# Mutations in an antibody Fv modelled against a SnoaL-like protein

The target was a SnoaL-like domain-containing protein from Muriicola, and the sequence used may represent one domain of it. The site was formed mostly by loops, with some helix and strand residues alongside.

Target sequence: METIEHVITLEKEALNQWSKANPLGYGIHAHKDQIYFDNLGAQDQIEGKEKIGEYVKETFAQLQPHNYELVGLKARQYGDVVILSYRYHPTMPDGSPSAQWAATVVYALIDSKWQLVHASWVMLKPPGMG

Starting heavy-chain and light-chain variable domains: VH: QVQLVQSGAEVKKPGASVKVSCKASGYTFLIFFMHWVRQAPGQGLEWMGWIFLFDGNTNYTQMFQGRVTMTRDTSISTAYMEVSRLRSDDTAVYYCARGPSIFSLSLKNPVWGKGTTVTVSS VL: QSALTQPPSASGSPGQSVTISCTGTSSDIGYGNYVSWYQQHPGKAPKLMIYEVSKRPSGVPDRFSGSKSGNTASLTVSGLQAEDEADYYCSSLTENFILVFGGGTKLTVL

The two are predicted to dock like this:
Amino acid sequence: METIEHVITLEKEALNQWSKANPLGYGIHAHKDQIYFDNLGAQDQIEGKEKIGEYVKETFAQLQPHNYELVGLKARQYGDVVILSYRYHPTMPDGSPSAQWAATVVYALIDSKWQLVHASWVMLKPPGMG
Amino acid sequence: QVQLVQSGAEVKKPGASVKVSCKASGYTFLIFFMHWVRQAPGQGLEWMGWIFLFDGNTNYTQMFQGRVTMTRDTSISTAYMEVSRLRSDDTAVYYCARGPSIFSLSLKNPVWGKGTTVTVSS
Amino acid sequence: QSALTQPPSASGSPGQSVTISCTGTSSDIGYGNYVSWYQQHPGKAPKLMIYEVSKRPSGVPDRFSGSKSGNTASLTVSGLQAEDEADYYCSSLTENFILVFGGGTKLTVL
Repeated sequence: METIEHVITLEKEALNQWSKANPLGYGIHAHKDQIYFDNLGAQDQIEGKEKIGEYVKETFAQLQPHNYELVGLKARQYGDVVILSYRYHPTMPDGSPSAQWAATVVYALIDSKWQLVHASWVMLKPPGMG
Repeated sequence: QVQLVQSGAEVKKPGASVKVSCKASGYTFLIFFMHWVRQAPGQGLEWMGWIFLFDGNTNYTQMFQGRVTMTRDTSISTAYMEVSRLRSDDTAVYYCARGPSIFSLSLKNPVWGKGTTVTVSS
Repeated sequence: QSALTQPPSASGSPGQSVTISCTGTSSDIGYGNYVSWYQQHPGKAPKLMIYEVSKRPSGVPDRFSGSKSGNTASLTVSGLQAEDEADYYCSSLTENFILVFGGGTKLTVL
């Protein structure tokens, strides 16, 4: 429970950077060999924190500041691995529509630090699509 | 550089169909909506509809419902607009235009194709 | 049809100011701050001059300005020049990302 709560805190720190329109900040806890997938431009997966940063900087350049809610958050610990699963529901300050996402992320204990080793992000509902 | 390259001019007879292509380059194709807008000779701009390039969902103006089909091929970053059962009053320049992204409704960085002239005559 | 209403023409002499109106409803012009203005020279694609009611894209001179009051948006071209002779269209991005255009205004430089 203490470990799970700690990892959830780490993930929320990363999401808070994202929600302030800092897409590179989502990687603040990333391991150098992180694997990243999304159903946009990263369908073939991207390996390595640096390559993920290049992709994220380009693809999410139009990211706007927003609030968010984590929906259905589940966490499982398997030894030195913690898996988080949640839906990400952003709320735009101007009331405009926003996309909704499902995420699965994996943290591992490496060099006495919990680090993000895998993130999978799936857009479930595009903005304004009733 | 960001650009939209449209297919060349078409001459069609009434009752035929036309399919216009719009190839995108220089940006992440999937996160944007794409508008199609036409302009008949001497007339104003007329919105036809949009396609969301991620999932292919569309929204057509009522006038074109049942006659227009907007599609895309994500593997080549290309959007398509097809009008069936052409009439002489479908003679127009047809434009593709990059719409909003999933992150912003602002159109401060619009990209328009150069237009495709479609002439419908008997 | 819920087209935005523009005067069909406007004119001015070099150096003067001209204002073009664009009137709609609470569902379009009044809905939000996504009003745009486009300039179109003959045979060319439209060029964005104003977005978000009053903002200019990079490369558009500051003699082009936009404003909105209620359900009416306005484009003002000050210091009128010969190259400003063109058609001008307002547009509004409305609910469900529907794009609504005005009928256009032909601006003549005398």

Numbering is sequential along each chain and follows no antibody scheme. All structures and binding effects are model predictions, and experiments might show something different.

In the starting design, the heavy-chain loops CDR-H1 and CDR-H2 lay against target Asn39, Leu40, Thr59, Gln62, Met123, Pro126 and Met129. CDR-H3 reached a largely nonpolar surface that included target Phe60, Leu63 and Trp101, while the light chain met Asp94, Pro97, Pro127 and Gly128. Each variant was made from, and compared with, the best design so far, termed the current lead.

## Heavy-chain Phe33 to Asp

Aspartate in place of heavy-chain Phe33 gave a poorer predicted binder. The CDR-H1 ring had rested on target Met129, whereas the variant could not be placed reliably. A short, charged side chain was probably ill suited to covering a nonpolar methionine.

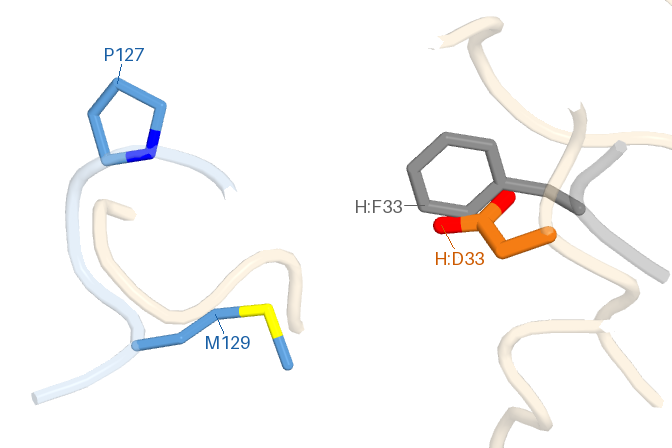
Aspartate (new, orange) in place of heavy-chain Phe33 (old, gray), with target Pro127 and Met129 (blue). Only one of the repeated predictions is pictured each time, with dashes for its possible hydrogen bonds; the discussion ignores those that don't recur across predictions.

## Heavy-chain Leu105 to Asp

With aspartate in place of heavy-chain Leu105, predicted affinity was essentially unchanged. This CDR-H3 residue turned from target Ser96 to Gln62 and Gln64, whose polar side chains can accommodate a carboxylate. The backbone of heavy-chain Ile102 gained hydrogen bonds to target Ser98 and Ala99, but heavy-chain Ser101 lost its bond to Gln62. Gains and losses may have cancelled, and the starting design remained the lead.

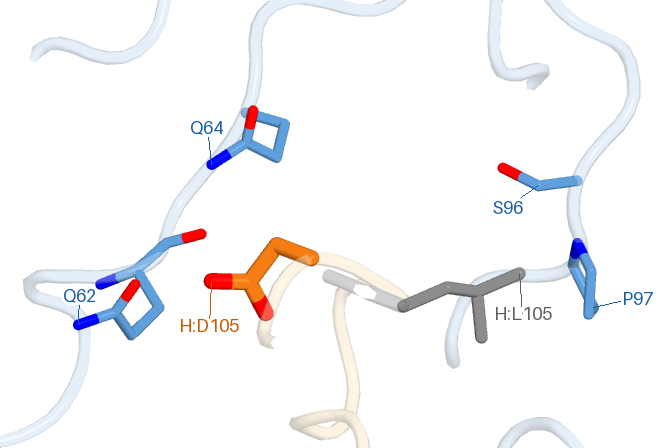
Aspartate in place of heavy-chain Leu105, with target Gln62, Gln64, Ser96 and Pro97.

## Heavy-chain Ile102 to Trp and Ser104 to Pro

Tryptophan in place of heavy-chain Ile102, together with proline in place of heavy-chain Ser104, was expected to reduce affinity. Ile102 had fitted against target Trp101, Met123 and Pro127, while Ser104 only grazed Gln62 and Gln64. No dependable pose emerged. The indole may have been too bulky, or proline may have distorted CDR-H3.

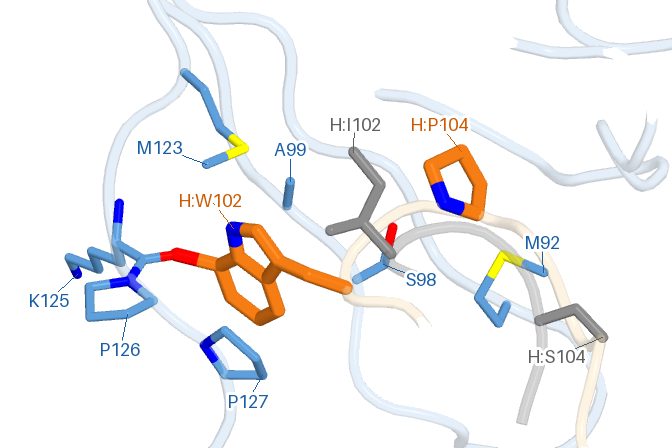
Tryptophan and proline in place of heavy-chain Ile102 and Ser104, with target residues including Ala99, Met123 and Pro127.

## Heavy-chain Leu30 to Thr and Phe52 to Trp

A variant with threonine in place of heavy-chain Leu30 and tryptophan in place of heavy-chain Phe52 was a poorer predicted binder. Leu30 had touched target Leu40, and Phe52 in CDR-H2 had covered Met123, Pro126 and Met129. The new binding mode was uncertain, and either mutation could have spoiled these hydrophobic fits.

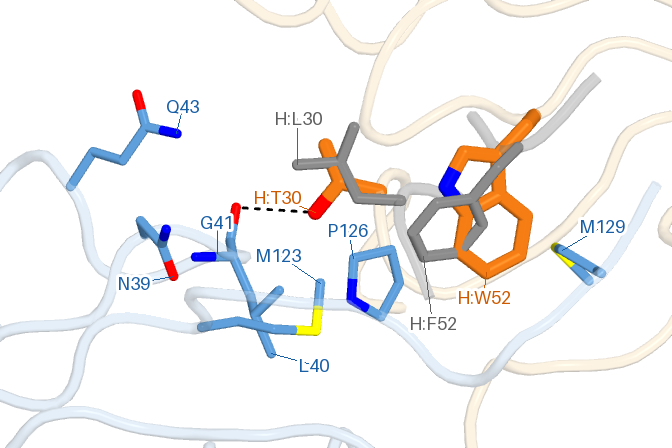
Threonine and tryptophan in place of heavy-chain Leu30 and Phe52, with target residues including Leu40, Met123, Pro126 and Met129.

## Heavy-chain Ile31 to Phe, Ile102 to Ser and Phe103 to Leu

Phenylalanine in place of heavy-chain Ile31, serine in place of heavy-chain Ile102 and leucine in place of heavy-chain Phe103 made a much poorer predicted binder. Ile31 had met target Leu40, while Ile102 and Phe103 together covered Phe60, Gln62, Leu63, Trp101, Met123 and Pro127. The variant had no reliable placement. Shrinking both CDR-H3 side chains plausibly removed much hydrophobic burial, although the added ring at position 31 may have contributed.

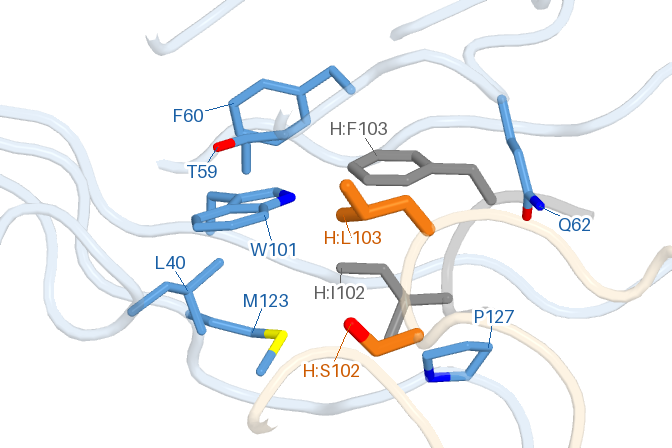
Leucine and serine in place of heavy-chain Phe103 and Ile102, with target residues including Phe60, Trp101 and Met123.

## Heavy-chain Phe54 to His, Ser101 to Lys and Ser104 to His

Histidine in place of both heavy-chain Phe54 and Ser104, with lysine in place of heavy-chain Ser101, was expected to reduce affinity sharply. Phe54 had lain against target Asn39, Leu40 and Met123, and Ser101 had hydrogen-bonded to Gln62, which Ser104 brushed. The modelled complex was too uncertain to assign new contacts. A more polar ring on a hydrophobic patch and crowding near Gln62 were both possible causes.

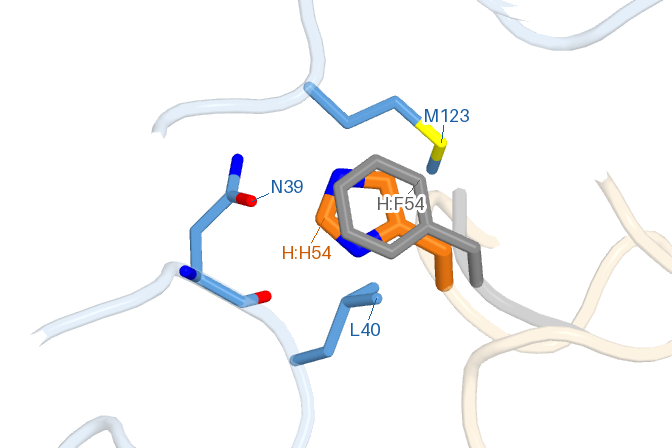
Histidine in place of heavy-chain Phe54, with target Asn39, Leu40 and Met123.

## Heavy-chain Phe33 to Tyr and light-chain Gly32 to Leu

Tyrosine in place of heavy-chain Phe33 and leucine in place of light-chain Gly32 produced a much better predicted binder, which became the current lead. Position 33 exchanged its contact with target Met129 for a hydrogen bond to the backbone of Pro127. Unlike aspartate, tyrosine kept the ring while adding a hydroxyl able to donate to a backbone carbonyl. In CDR-L1, leucine reached target Ser96, where glycine had made no lasting contact. Either or both mutations could explain the gain, which came despite heavy-chain Ile31 leaving target Leu40.

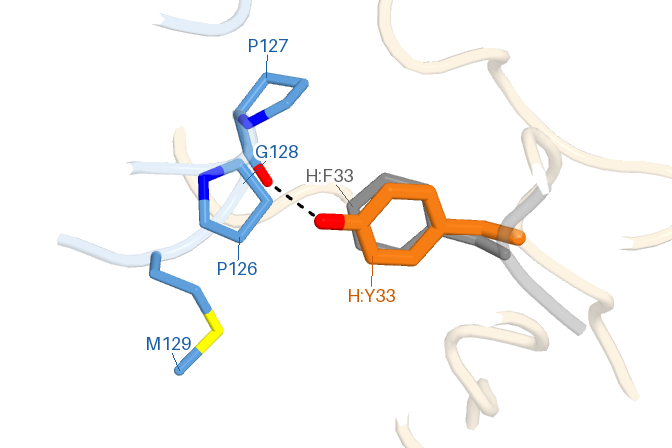
Tyrosine in place of heavy-chain Phe33, with target Pro126, Pro127, Gly128 and Met129.

## Heavy-chain Leu30 to Asp and light-chain Phe97 to Ser

Aspartate in place of heavy-chain Leu30, paired with serine in place of light-chain Phe97, was expected to reduce affinity greatly. Position 30 lost its faint contact with target Leu40 and Gly41. In CDR-L3, Phe97 had spanned target Pro97, Pro127 and Gly128, whereas serine reached only Gly128 and hydrogen-bonded to its backbone. New hydrogen bonds, here and elsewhere, apparently could not offset the loss of ring packing on the prolines or the charge introduced near Leu40.

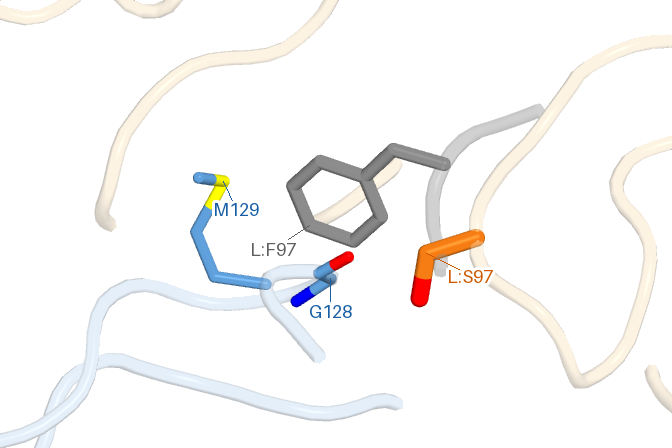
Serine in place of light-chain Phe97, with target Gly128 and Met129 and the old binder superimposed on the new pose.

## Heavy-chain Leu105 to Tyr

Tyrosine in place of heavy-chain Leu105 was expected to enhance affinity, and this variant took over as the lead. Leucine had touched target Ser96, and tyrosine extended that contact to Pro97. The backbone of heavy-chain Ile102 also gained a hydrogen bond to target Ser98. Aromatic rings stack well on proline, which may explain why tyrosine helped where aspartate had not.

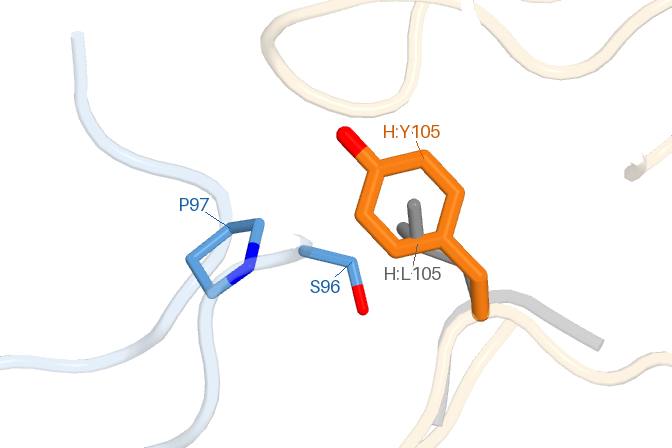
Tyrosine in place of heavy-chain Leu105, with target Ser96 and Pro97.

## Heavy-chain Phe52 to Val, light-chain Leu32 to Glu and Asn96 to Arg

Combining valine in place of heavy-chain Phe52, glutamate in place of light-chain Leu32 and arginine in place of light-chain Asn96 gave a far poorer predicted binder. Position 52 lost target Met123 and Pro126, and position 32 lost Ser96. Asn96 had hydrogen-bonded to the backbone of target Gly130, but arginine only skimmed Met129 and Gly130. The pose shifted, and heavy-chain Tyr33 lost the backbone hydrogen bond that it made to target Gly128 in the current lead. With contacts lost at every mutated position, no single cause could be assigned.

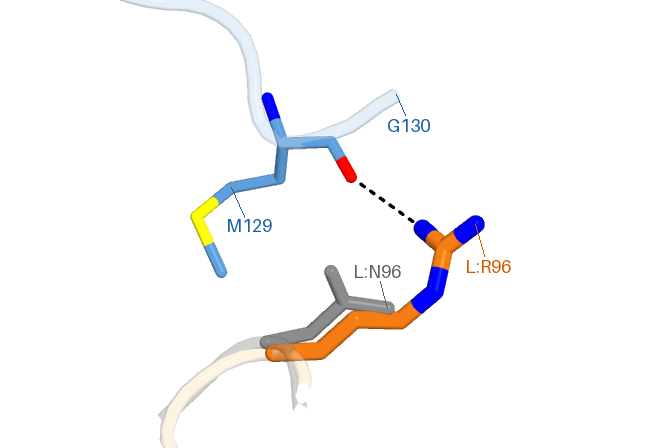
Arginine in place of light-chain Asn96, with target Met129 and Gly130 and the old binder superimposed on the new pose.

## Heavy-chain Leu30 to Phe and Asn57 to Asp

Phenylalanine in place of heavy-chain Leu30 and aspartate in place of heavy-chain Asn57 were together expected to reduce affinity substantially. Position 30 moved from target Leu40 to Thr59, and position 57 traded contact with Met129 for a salt bridge to Lys125. The antibody shifted, bringing heavy-chain Tyr105 onto target Ser98 and Ala99 but separating heavy-chain Tyr33 from Pro127 and Gly128. The salt bridge seemed insufficient to repay that disruption.

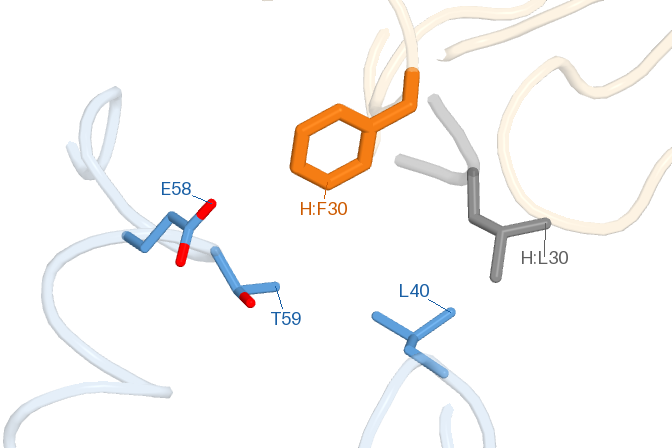
Phenylalanine in place of heavy-chain Leu30, with target Leu40, Glu58 and Thr59.

## Heavy-chain Tyr105 to His

Histidine in place of heavy-chain Tyr105 yielded a comparable predicted binder and was not retained. Both rings lay against target Ser96 and Pro97, suggesting that the tyrosine hydroxyl was dispensable.

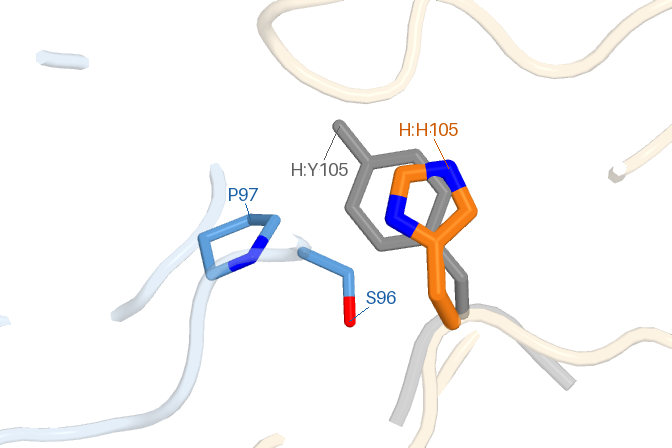
Histidine in place of heavy-chain Tyr105, with target Ser96 and Pro97.

## Heavy-chain Leu53 to Pro, Ser101 to Asn and Tyr105 to Pro

Proline in place of both heavy-chain Leu53 and Tyr105, with asparagine in place of heavy-chain Ser101, gave a better predicted binder that became the current lead. Position 53 stayed clear of the target, and Asn101 rested on Gln62 as serine had in the previous lead. Pro105 kept target Ser96 but gave up Pro97, which light-chain Phe97 now touched. Heavy-chain Ile31 lost target Thr59, and heavy-chain Phe103 lost Trp101. These contacts did not explain the gain. The prolines may have stiffened CDR-H2 and CDR-H3 favorably, but neither was tested alone.

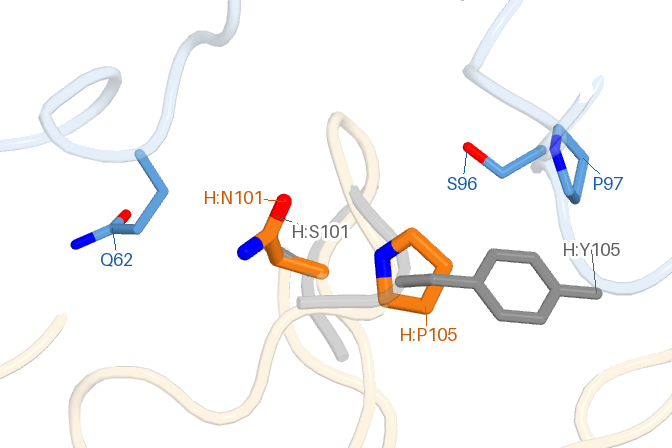
Proline and asparagine in place of heavy-chain Tyr105 and Ser101, with target Gln62, Ser96 and Pro97.

## Heavy-chain Asp55 to Asn

Asparagine in place of heavy-chain Asp55 left predicted affinity about the same, and the lead stood. Both residues only grazed target Pro126, so charge seemed unimportant at this edge of CDR-H2. Heavy-chain Asn57 lost contact with target Met129 at no evident cost.

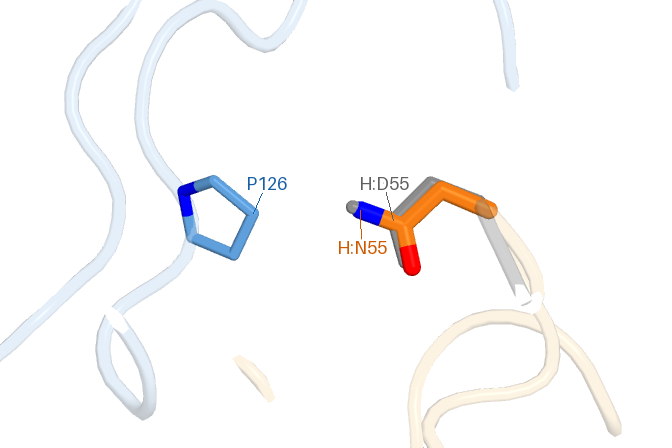
Asparagine in place of heavy-chain Asp55, with target Pro126.

## Heavy-chain Asp55 to Asn, light-chain Leu93 to Ile and Ile98 to Val

Asparagine in place of heavy-chain Asp55, isoleucine in place of light-chain Leu93 and valine in place of light-chain Ile98 made a similar predicted binder, which was not adopted. Asn55 brushed target Gly130 as well as Pro126, and neither CDR-L3 position engaged the target before or after. The hydrogen bond from heavy-chain Tyr33 switched from the backbone of target Gly128 to that of Pro127, suggesting that either partner could serve.

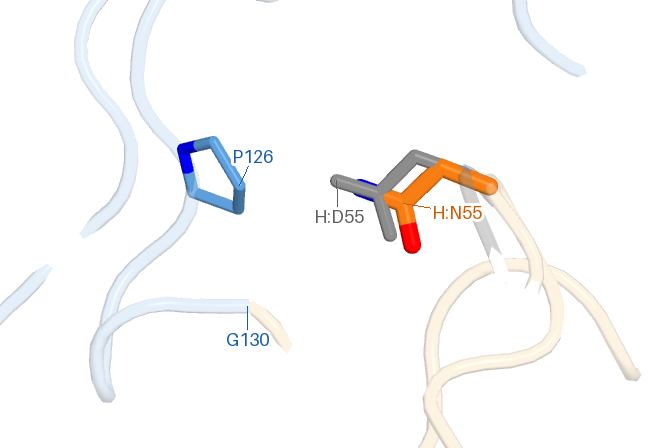
Asparagine in place of heavy-chain Asp55, with target Pro126 and Gly130.

## Light-chain Ile98 to Val

On its own, valine in place of light-chain Ile98 was not expected to alter affinity appreciably, and isoleucine was kept. Neither side chain held a contact with the target, so removing a methyl group probably mattered little.

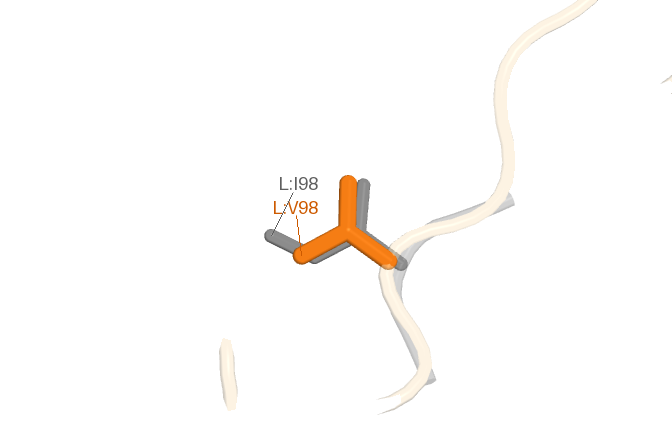
Valine in place of light-chain Ile98, with no target residue near enough to be drawn.

## Light-chain Ile29 to Val

Valine in place of light-chain Ile29 gave an equivalent predicted binder, leaving the lead unchanged. This CDR-L1 position had no persistent target contact with either residue, consistent with its tolerance of a conservative mutation.

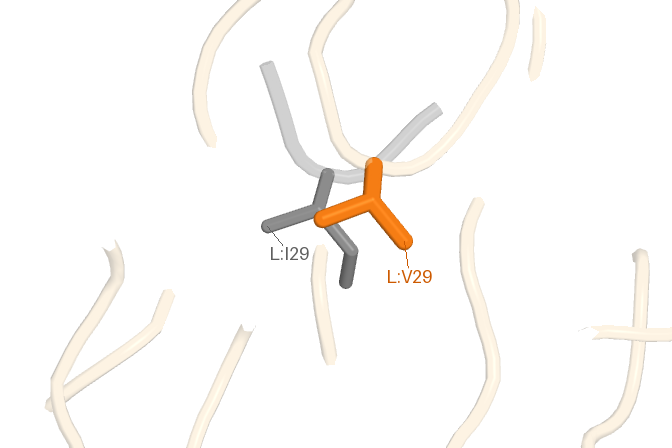
Valine in place of light-chain Ile29, with no target residue near enough to be drawn.

## The final design and what the predictions favor

The best design carried heavy-chain Tyr33, Pro53, Asn101 and Pro105 and light-chain Leu32. It was a much better predicted binder than the starting design, and its interface was modelled with confidence.

Final sequences: VH: QVQLVQSGAEVKKPGASVKVSCKASGYTFLIFYMHWVRQAPGQGLEWMGWIFPFDGNTNYTQMFQGRVTMTRDTSISTAYMEVSRLRSDDTAVYYCARGPNIFSPSLKNPVWGKGTTVTVSS VL: QSALTQPPSASGSPGQSVTISCTGTSSDIGYLNYVSWYQQHPGKAPKLMIYEVSKRPSGVPDRFSGSKSGNTASLTVSGLQAEDEADYYCSSLTENFILVFGGGTKLTVL

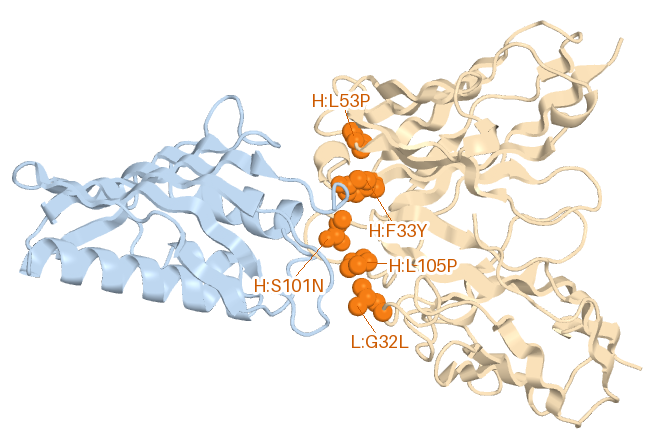
The final complex, with the target in pale blue, the binder in pale orange and side chains that differ from the start as orange spheres.

The predictions favored a closely fitted hydrophobic center. Heavy-chain Ile102 lay against target Trp101, Met123 and Pro127, with its backbone bonded to Ser98 and Ala99, while heavy-chain Phe103 covered Trp18, Phe60, Gln62 and Leu63. Beside them, heavy-chain Leu30, Ile31, Phe52 and Phe54 supplied nonpolar cover for target Leu40, Met123 and Pro126. Variants that resized these residues or made them more polar were all poorer predicted binders, although each carried several mutations.

Along the target's C-terminal loop, the models favored rings against the prolines and neutral hydrogen bonds to the backbone, provided by heavy-chain Tyr33 and light-chain Asn96 and Phe97. Around target Asp94 and Ser96, they favored light-chain Leu32 and Tyr34, with an aromatic ring or proline at heavy-chain position 105. Conservative mutations at or beyond the rim made little predicted difference. The predictions argued against aspartate at heavy-chain position 33, and against giving up established packing for an isolated hydrogen bond or salt bridge.